Client: What does the starting design look like, and how does it sit?

Target, aryl-sulfate sulfotransferase from Methylocystis bryophila (possibly one domain): MEKNLDPGPPQKRSITIAGHKTSVSLEAAFWNVLRQLALDEGSSLAALVAKVDAGRGKANLSSALRVYALERTARAE

Starting antibody Fv: VH: QVQLVQSGAEVRKPGASVKVSCKASGDNFENSVISWVRQAPGQGLEWMGSILPVFRKTAYAQKFQGRVTITADESTSTAYMELSSLRSEDTAIYYCARRKLTKAYLDSWGKGTLVTVSS VL: DIQMTQSPSTLSASIGDRVTITCRASEGRHKTAAWYQQKPGKAPKLLIYKASKLSSGAPSRFSGSGSGTDFTLTISSLQPDDFATYYCQQSDRNVITFGGGTKLEIK

Backbone model:
Amino acid sequence: MEKNLDPGPPQKRSITIAGHKTSVSLEAAFWNVLRQLALDEGSSLAALVAKVDAGRGKANLSSALRVYALERTARAE
Amino acid sequence: QVQLVQSGAEVRKPGASVKVSCKASGDNFENSVISWVRQAPGQGLEWMGSILPVFRKTAYAQKFQGRVTITADESTSTAYMELSSLRSEDTAIYYCARRKLTKAYLDSWGKGTLVTVSS
Amino acid sequence: DIQMTQSPSTLSASIGDRVTITCRASEGRHKTAAWYQQKPGKAPKLLIYKASKLSSGAPSRFSGSGSGTDFTLTISSLQPDDFATYYCQQSDRNVITFGGGTKLEIK
């Protein structure tokens, strides 16, 4: 495990979705990617999280956000 | 805007290794993907591999798998490419180039590092 | 891996000519393309991104078009500064593929 990832502990953030506060825990690397994605879309981090939340179906929100971050870095336009 | 400053020209004998550096400045390194692209004399552009420093995730071209190692040091905003088991056909200019995490195009290029492999 | 077939490999043209360079990808799902200009002794420079968007500082005589598998770079009226080599490029899942290049020469 040369230079392998140490994602560090999940970092908890409170995100307001449709007037309701939601706690989301993600590792720093994912927060960094999601923040950049929100900036690229001209939206807030909360708006991006709400978008992913709306489309996740039964998936855990943190898991859906990790997948979203990885997909968007892999399929960058 | 990001600026990419590469280490200087290298001369190596066949069988040796070379490590080229690419220091990024002027932009957030953690929001960048650093790619390595080489160009042999008179030839086209050949992608070797890329690193996403924030994830320490790498991707390598099949041709170079096993001979190339790409690393990054976030504290110095520097990416490295090491090519081992050098042969004369590895003589080329080695460029680093950057894309943003969410973009598919290389918006900044280093000036290139000439690596000459000769006996 | 995606293959990018770029044609022609060499193009001779005169100042004032309209020139067209094409690039075909082996796969087209959710793909776009970028174009780079490279002058001798210099690093490549981004010219067109997302198939048709002009990079900052690129002259308006350059345009790009296409989607899916077929992409075109057009120079509407060739200028002396445009004699260079042009490369198309795509990315898929962090894999980057370049076309073979088109060397644009003075006739």
């Amino acid at each position: 495990m040369e230079k392998n990832l140490d994602p560090g502990p999940p970092q908890k953030r409170s995100i307001t979705i449709a007037g309701h506060k939601t706690s989301v825990s993600l590792e720093a690397a994912f927060w960094n990617v999601l923040r950049q994605l929100a900036l690229d879309e001209g939206s807030s981090l909360a708006a991006l999280v709400a978008k992913v939340d709306a489309g996740r179906g039964k998936a855990n929100l943190s898991s859906a956000l990790r997948v979203y971050a990885l997909e968007r870095t892999a399929r960058a336009e | 805007q990001v600026q990419l400053v590469q280490s200087g020209a290298e001369v190596r004998k066949p069988g040796a290794s070379v490590k080229v550096s690419c220091k990024a400045s002027g932009d957030n390194f953690e929001n960048s993907v650093i790619s390595w692209v080489r160009q042999a004399p008179g030839q086209g552009l050949e992608w070797m591999g890329s690193i996403l420093p924030v994830f320490r995730k790498t991707a390598y071209a099949q041709k170079f798998q096993g001979r190339v190692t790409i690393t990054a040091d976030e504290s110095t905003s520097t990416a490295y490419m090491e090519l081992s088991s050098l042969r004369s056909e590895d003589t080329a200019i080695y460029y680093c180039a950057r894309r943003k995490l969410t973009k598919a195009y290389l918006d900044s290029w280093g000036k290139g590092t000439l690596v000459t492999v000769s006996s | 891996d995606i293959q990018m077939t770029q044609s022609p490999s060499t193009l001779s043209a005169s100042i004032g000519d309209r020139v067209t360079i094409t690039c075909r990808a082996s796969e087209g799902r959710h793909k776009t393309a970028a174009w780079y200009q490279q002058k001798p002794g210099k690093a490549p420079k981004l010219l067109i991104y997302k198939a048709s968007k002009l990079s900052s500082g690129a002259p308006s005589r350059f345009s790009g078009s296409g989607s899916g598998t077929d992409f075109t770079l057009t120079i509407s009226s060739l200028q002396p500064d445009d004699f260079a080599t042009y490369y198309c490029q795509q990315s898929d899942r962090n894999v980057i593929t370049f076309g073979g290049g088109t060397k644009l020469e003075i006739k």

Consultant: Every structure and outcome here is a computed prediction, with no assay behind it. Numbering is sequential along each chain. Binder residues are marked heavy or light, and the rest are the target's.

In CDR-H2, heavy Phe55 rests on a hydrophobic patch of Leu5, Ala29, Phe30, Val33 and Leu70. In CDR-H1, heavy Glu30 and heavy Asn31 hydrogen-bond to Asn32 and Gln36 respectively. CDR-H3 reaches Leu37, Asp40, Thr73 and Glu77, while light Arg93 in CDR-L3 forms a backbone hydrogen bond with Ala74.

Client: Is the heavy Arg99Lys/light Asp92Pro variant a stronger or weaker binder than the start?

Consultant: Weaker, by prediction. Heavy Arg99 only grazes Thr73 and Ala76, and light Asp92 has no stable contact, yet the variant has no reliable pose. Proline may distort CDR-L3, but neither change is tested alone.

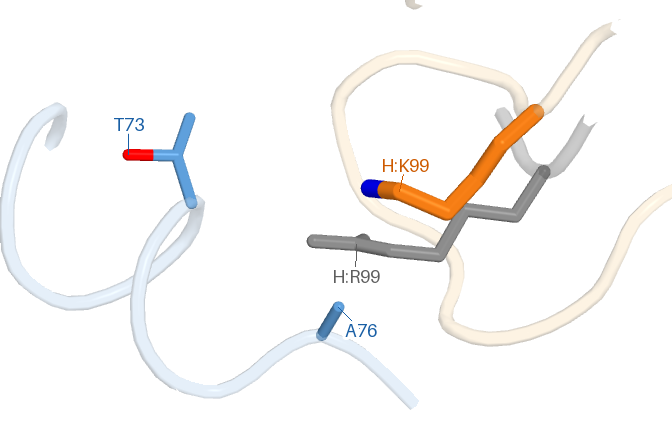
Heavy Arg99Lys near Thr73 and Ala76, with the old side chain gray, the new orange and the target's residues blue. The close-ups each come from a single predicted structure, whose polar contacts are dashed; the text counts only contacts that most of the models share.

Client: Can you tell me whether light Ser91Leu/Arg93Asp damages the interface?

Consultant: No, it likely benefits binding greatly, and becomes the incumbent. Light Leu91 packs against Ala76, where serine had no lasting contact. Light Asp93 keeps the Ala74 backbone bond and leans on Arg75. Light Asp92 gains a salt bridge to Arg75 and light Asn94 a backbone bond to Ala74, though heavy Asn31 loses its hold on Gln36. Added packing and better-matched charge plausibly both help.

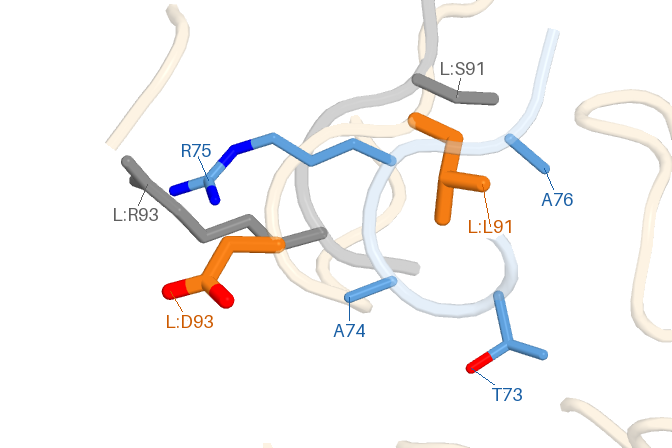
Light Ser91Leu/Arg93Asp beside Thr73, Ala74, Arg75 and Ala76.

Client: Does light Asp93Tyr make the binder less effective?

Consultant: Yes, far less effective in the prediction. Tyrosine keeps the Ala74 bond and the Arg75 packing, and even hydrogen-bonds to Arg75. That suggests negative charge beside this arginine matters more than an extra contact.

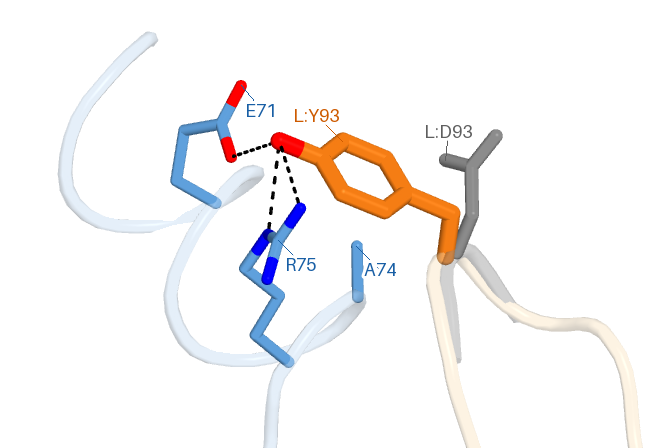
Light Asp93Tyr with Glu71, Ala74 and Arg75.

Client: Would heavy Asn31Ser/Phe55Asp be a step backward?

Consultant: Yes, predicted binding worsens sharply, with no trustworthy pose. Heavy Asn31 only brushes Asn32, whereas heavy Phe55 covers the hydrophobic patch. Putting a charge there is the likelier cause, though the changes come together.

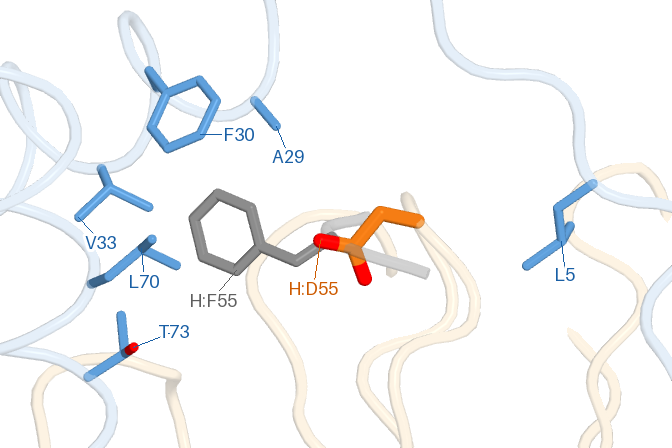
Heavy Phe55Asp laid onto the earlier pose, near Ala29, Phe30, Val33 and Leu70.

Client: Would ordering heavy Leu101Val give me a better binder?

Consultant: Yes, a better one by prediction, and the new incumbent. Leucine touches Val33 and Thr73, valine only Thr73. The contacts don't explain the gain; perhaps the smaller side chain lets CDR-H3 settle more easily.

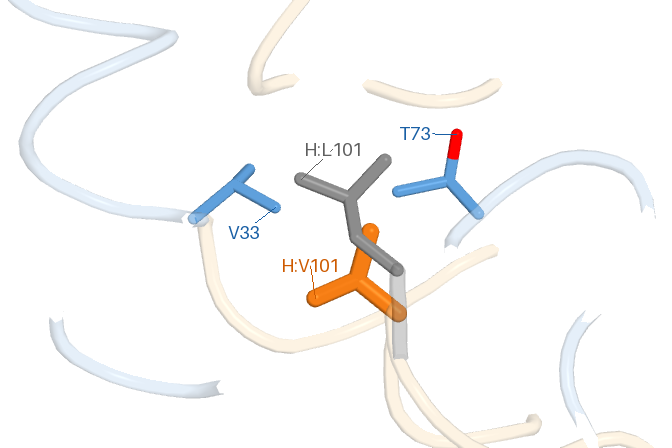
Heavy Leu101Val with Val33 and Thr73.

Client: Is heavy Leu52Gln stronger or weaker than the incumbent?

Consultant: Much weaker, as modelled, and no dependable pose emerges. The leucine hardly reaches Thr73, so its role may be to support CDR-H2 with nonpolar bulk that glutamine lacks.

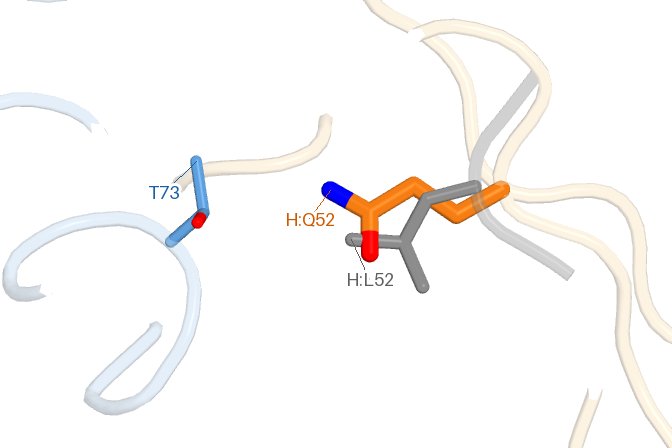
Heavy Leu52Gln near Thr73.

Client: Does heavy Ala104Leu harm the interface?

Consultant: Yes, binding likely suffers badly. Alanine sits against Glu77, the target's last residue, and with leucine the complex cannot be placed confidently. There may be no room for a larger side chain.

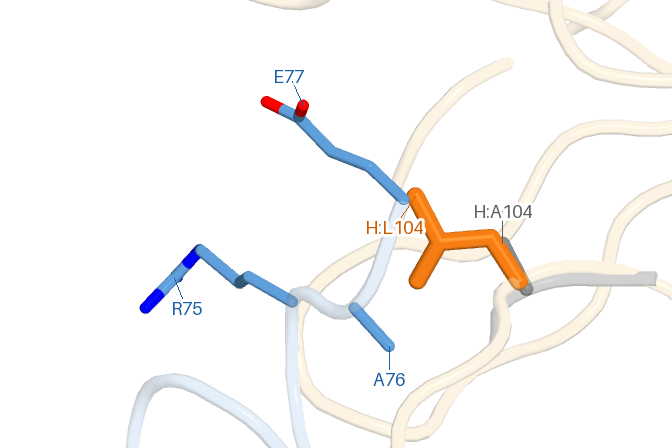
Heavy Ala104Leu laid onto the earlier pose, near Arg75, Ala76 and Glu77.

Client: Is the binder less effective with heavy Tyr105Asp/light Asp92Glu?

Consultant: Yes, predicted to be much less so. Heavy position 105 loses its faint contact with Glu77. Light Glu92 gives up the Arg75 salt bridge and just skims Ala74, while light Thr32 picks up Glu77. The lost bridge or a new acid near Glu77 could be responsible.

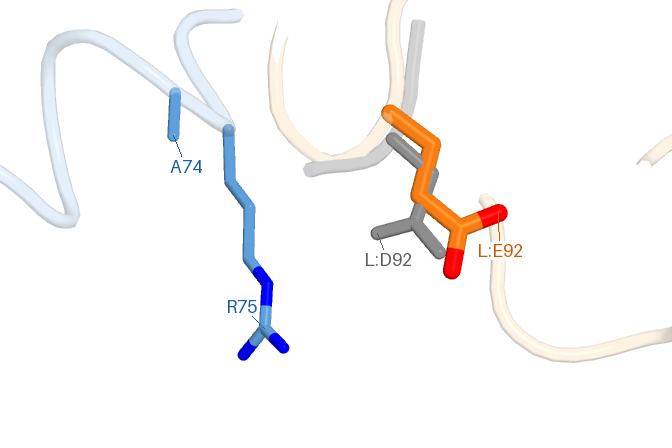
Light Asp92Glu with Ala74 and Arg75.

Client: Would light Asn94Ile set the design back?

Consultant: Yes, modelled binding worsens greatly. Asparagine packs and backbone-bonds with Ala74, while isoleucine holds no consistent contact. Light Leu91 also loses Ala76, and heavy Arg99 its hydrogen bond to the Thr73 backbone. Despite new contacts elsewhere, the branched side chain seems to unsettle CDR-L3.

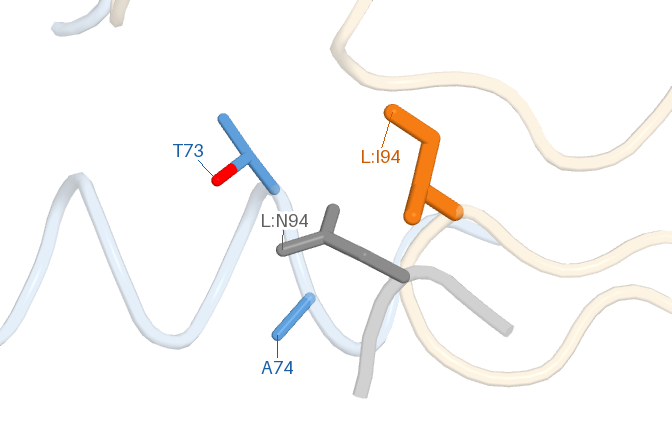
Light Asn94Ile with Thr73 and Ala74.

Client: Would I get a better binder by ordering heavy Asn31Ile/Arg56Gly?

Consultant: No, the prediction is a worse one. Isoleucine packs against Asn32 and Gln36, where asparagine merely grazes Gln36. But glycine surrenders the arginine's packing on Asn4 and Leu5, and heavy Arg99 loses its Thr73 bond. Removing that side chain may outweigh the gain, though neither change is isolated.

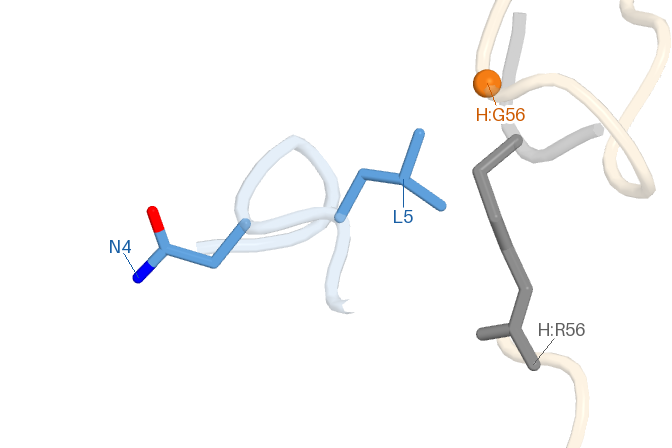
Heavy Arg56Gly with Asn4 and Leu5.

Client: Is heavy Lys57Ile stronger or weaker?

Consultant: Predicted weaker. Lysine scarcely meets Asn4, while isoleucine packs against Leu5. The extra hydrophobic contact doesn't account for the decline.

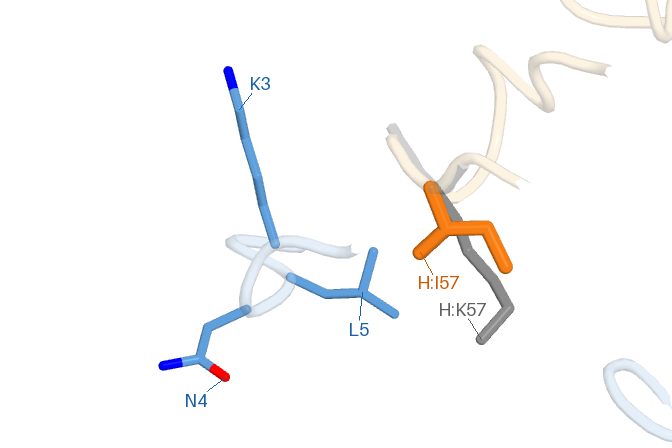
Heavy Lys57Ile with Lys3, Asn4 and Leu5.

Client: Can you say whether heavy Phe55Ile damages the interface?

Consultant: Yes, binding likely suffers. Phenylalanine spans Ala29, Phe30, Val33, Leu70 and Thr73, whereas isoleucine meets Leu5 and Pro7 instead. Hydrophobicity alone appears insufficient; the patch seems to need the ring's size and shape.

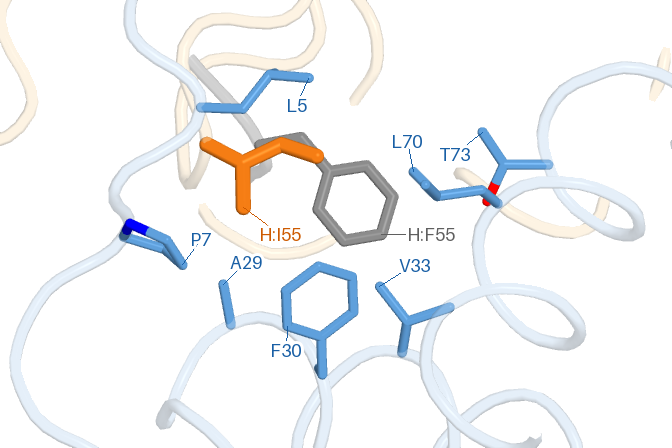
Heavy Phe55Ile with Leu5, Pro7, Ala29, Phe30, Val33, Leu70 and Thr73.

Client: Does light Leu91Lys leave the binder less effective?

Consultant: Yes, far less, as computed. Lysine keeps Ala76 and hydrogen-bonds to the Ala74 backbone, but the light Asp92 salt bridge and heavy Arg99's Thr73 bond disappear. A positive charge probably competes with Arg75 for the loop's acids.

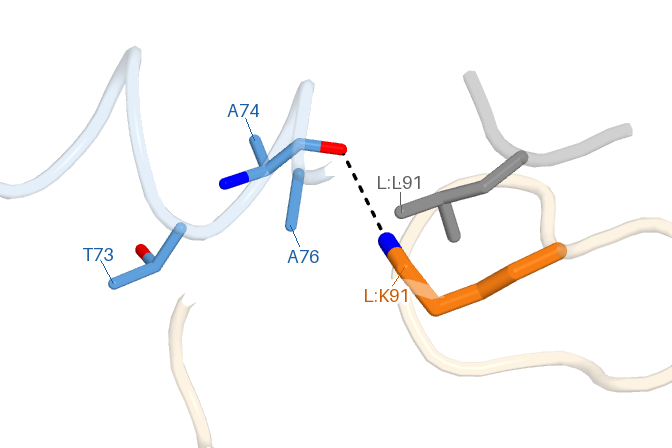
Light Leu91Lys with Thr73, Ala74 and Ala76.

Client: Would heavy Arg56Met be a step backward?

Consultant: No, the prediction is more like standing still, so the arginine stays. Methionine keeps Leu5 and trades Asn4 for Pro7. A long side chain seems to suffice, charged or not.

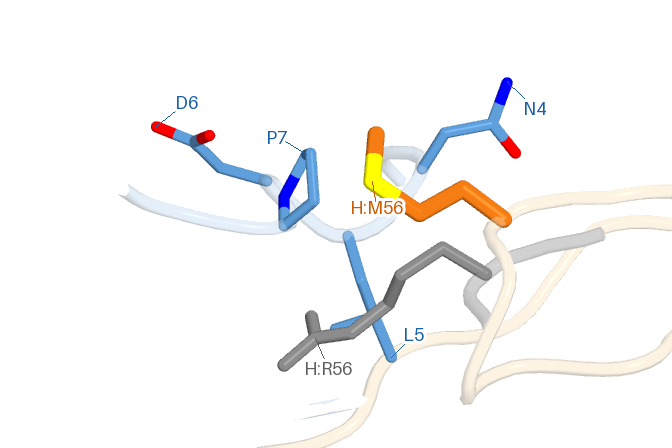
Heavy Arg56Met with Asn4, Leu5, Asp6 and Pro7.

Client: Would ordering heavy Asn31Leu improve on what I have?

Consultant: Yes, it is predicted to bind better and becomes the incumbent. Asparagine only brushes Gln36, while leucine packs against Asn32. Nonpolar contact with this helix seems worth more than an amide with no firm partner.

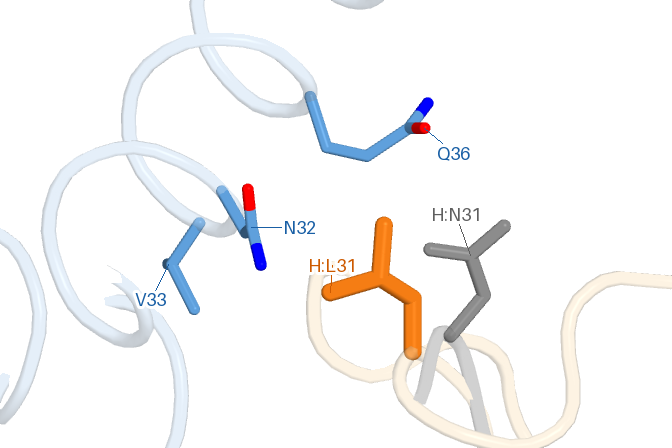
Heavy Asn31Leu with Asn32, Val33 and Gln36.

Client: Is heavy Leu31Tyr stronger or weaker than that?

Consultant: Weaker, by prediction. Both side chains lie against Asn32, so the contacts leave it unexplained. The ring may be too bulky or rigid here.

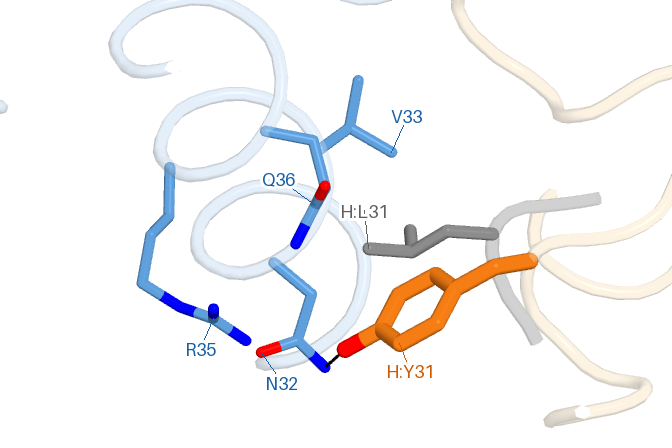
Heavy Leu31Tyr with Asn32, Val33, Arg35 and Gln36.

Client: Does heavy Leu52Tyr hurt the interface?

Consultant: No, binding likely holds, and the leucine stays. Both only just reach Thr73. Tolerating tyrosine but not glutamine fits a supporting role for a largely nonpolar side chain.

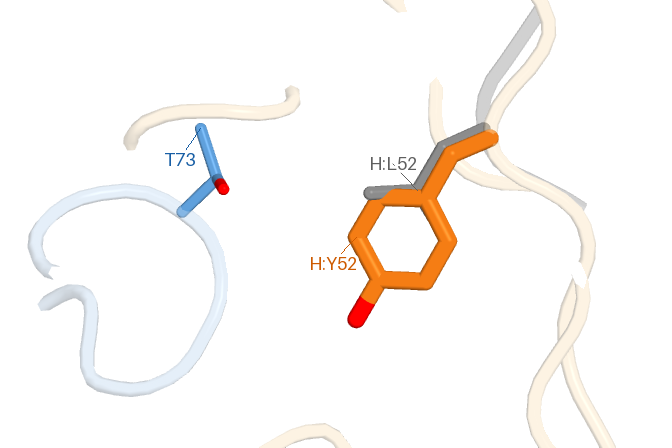
Heavy Leu52Tyr near Thr73.

Client: With heavy Leu31 in place, does heavy Arg56Met make the binder less effective?

Consultant: No, about equally effective in the prediction, so the incumbent stands. Methionine keeps the arginine's Leu5 contact and adds Asp6. Again the charge looks dispensable.

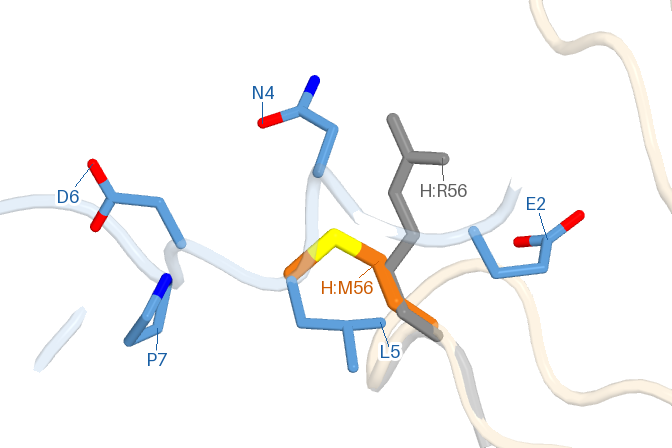
Heavy Arg56Met with Glu2, Asn4, Leu5, Asp6 and Pro7.

Client: Which design is best overall?

Consultant: The one carrying heavy Asn31Leu/Leu101Val and light Ser91Leu/Arg93Asp. It is predicted to bind far better than the start, with a confidently modelled interface.

Its sequence: VH: QVQLVQSGAEVRKPGASVKVSCKASGDNFELSVISWVRQAPGQGLEWMGSILPVFRKTAYAQKFQGRVTITADESTSTAYMELSSLRSEDTAIYYCARRKVTKAYLDSWGKGTLVTVSS VL: DIQMTQSPSTLSASIGDRVTITCRASEGRHKTAAWYQQKPGKAPKLLIYKASKLSSGAPSRFSGSGSGTDFTLTISSLQPDDFATYYCQQLDDNVITFGGGTKLEIK

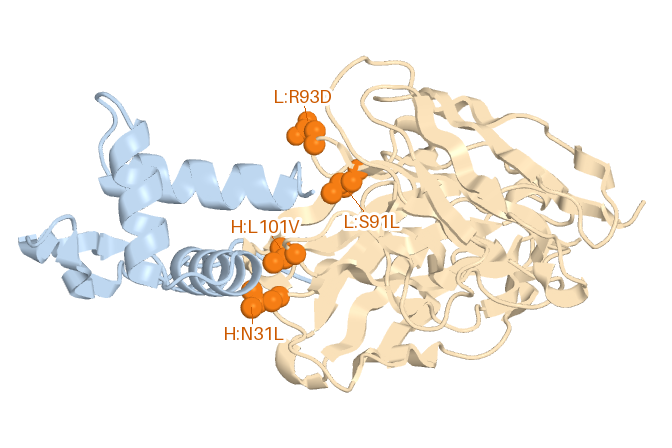
The final complex, with the target pale blue, the binder pale orange and side chains that differ from the start as orange spheres.

Client: So what does this target want from a binder?

Consultant: The predictions favor a grip on two regions. On the helices, they favor phenylalanine at heavy 55 over Ala29, Phe30, Val33 and Leu70, leucine at heavy 31 against Asn32, and compact valine at heavy 101 against Thr73. Heavy Glu30 and heavy Thr102 hydrogen-bond to Asn32 and Asp40 respectively, though neither is varied. Heavy 52 suits leucine or tyrosine, and heavy 56 a long side chain beside Leu5.

At the target's C-terminal end, they favor aspartates at light 92 and 93, both salt-bridged to Arg75 in the final design. Light Asp93 and light Asn94 backbone-bond to Ala74, light Leu91 covers Ala76, heavy Arg99 holds the Thr73 backbone, and small heavy Ala104 fits against Glu77.

They argue against positive charge at light 91, losing the acid at light 93 or the ring at heavy 55, bulk at heavy 104, glutamine at heavy 52, tyrosine at heavy 31, and isoleucine at light 94 or heavy 57. An added contact alone is no sign of better predicted binding.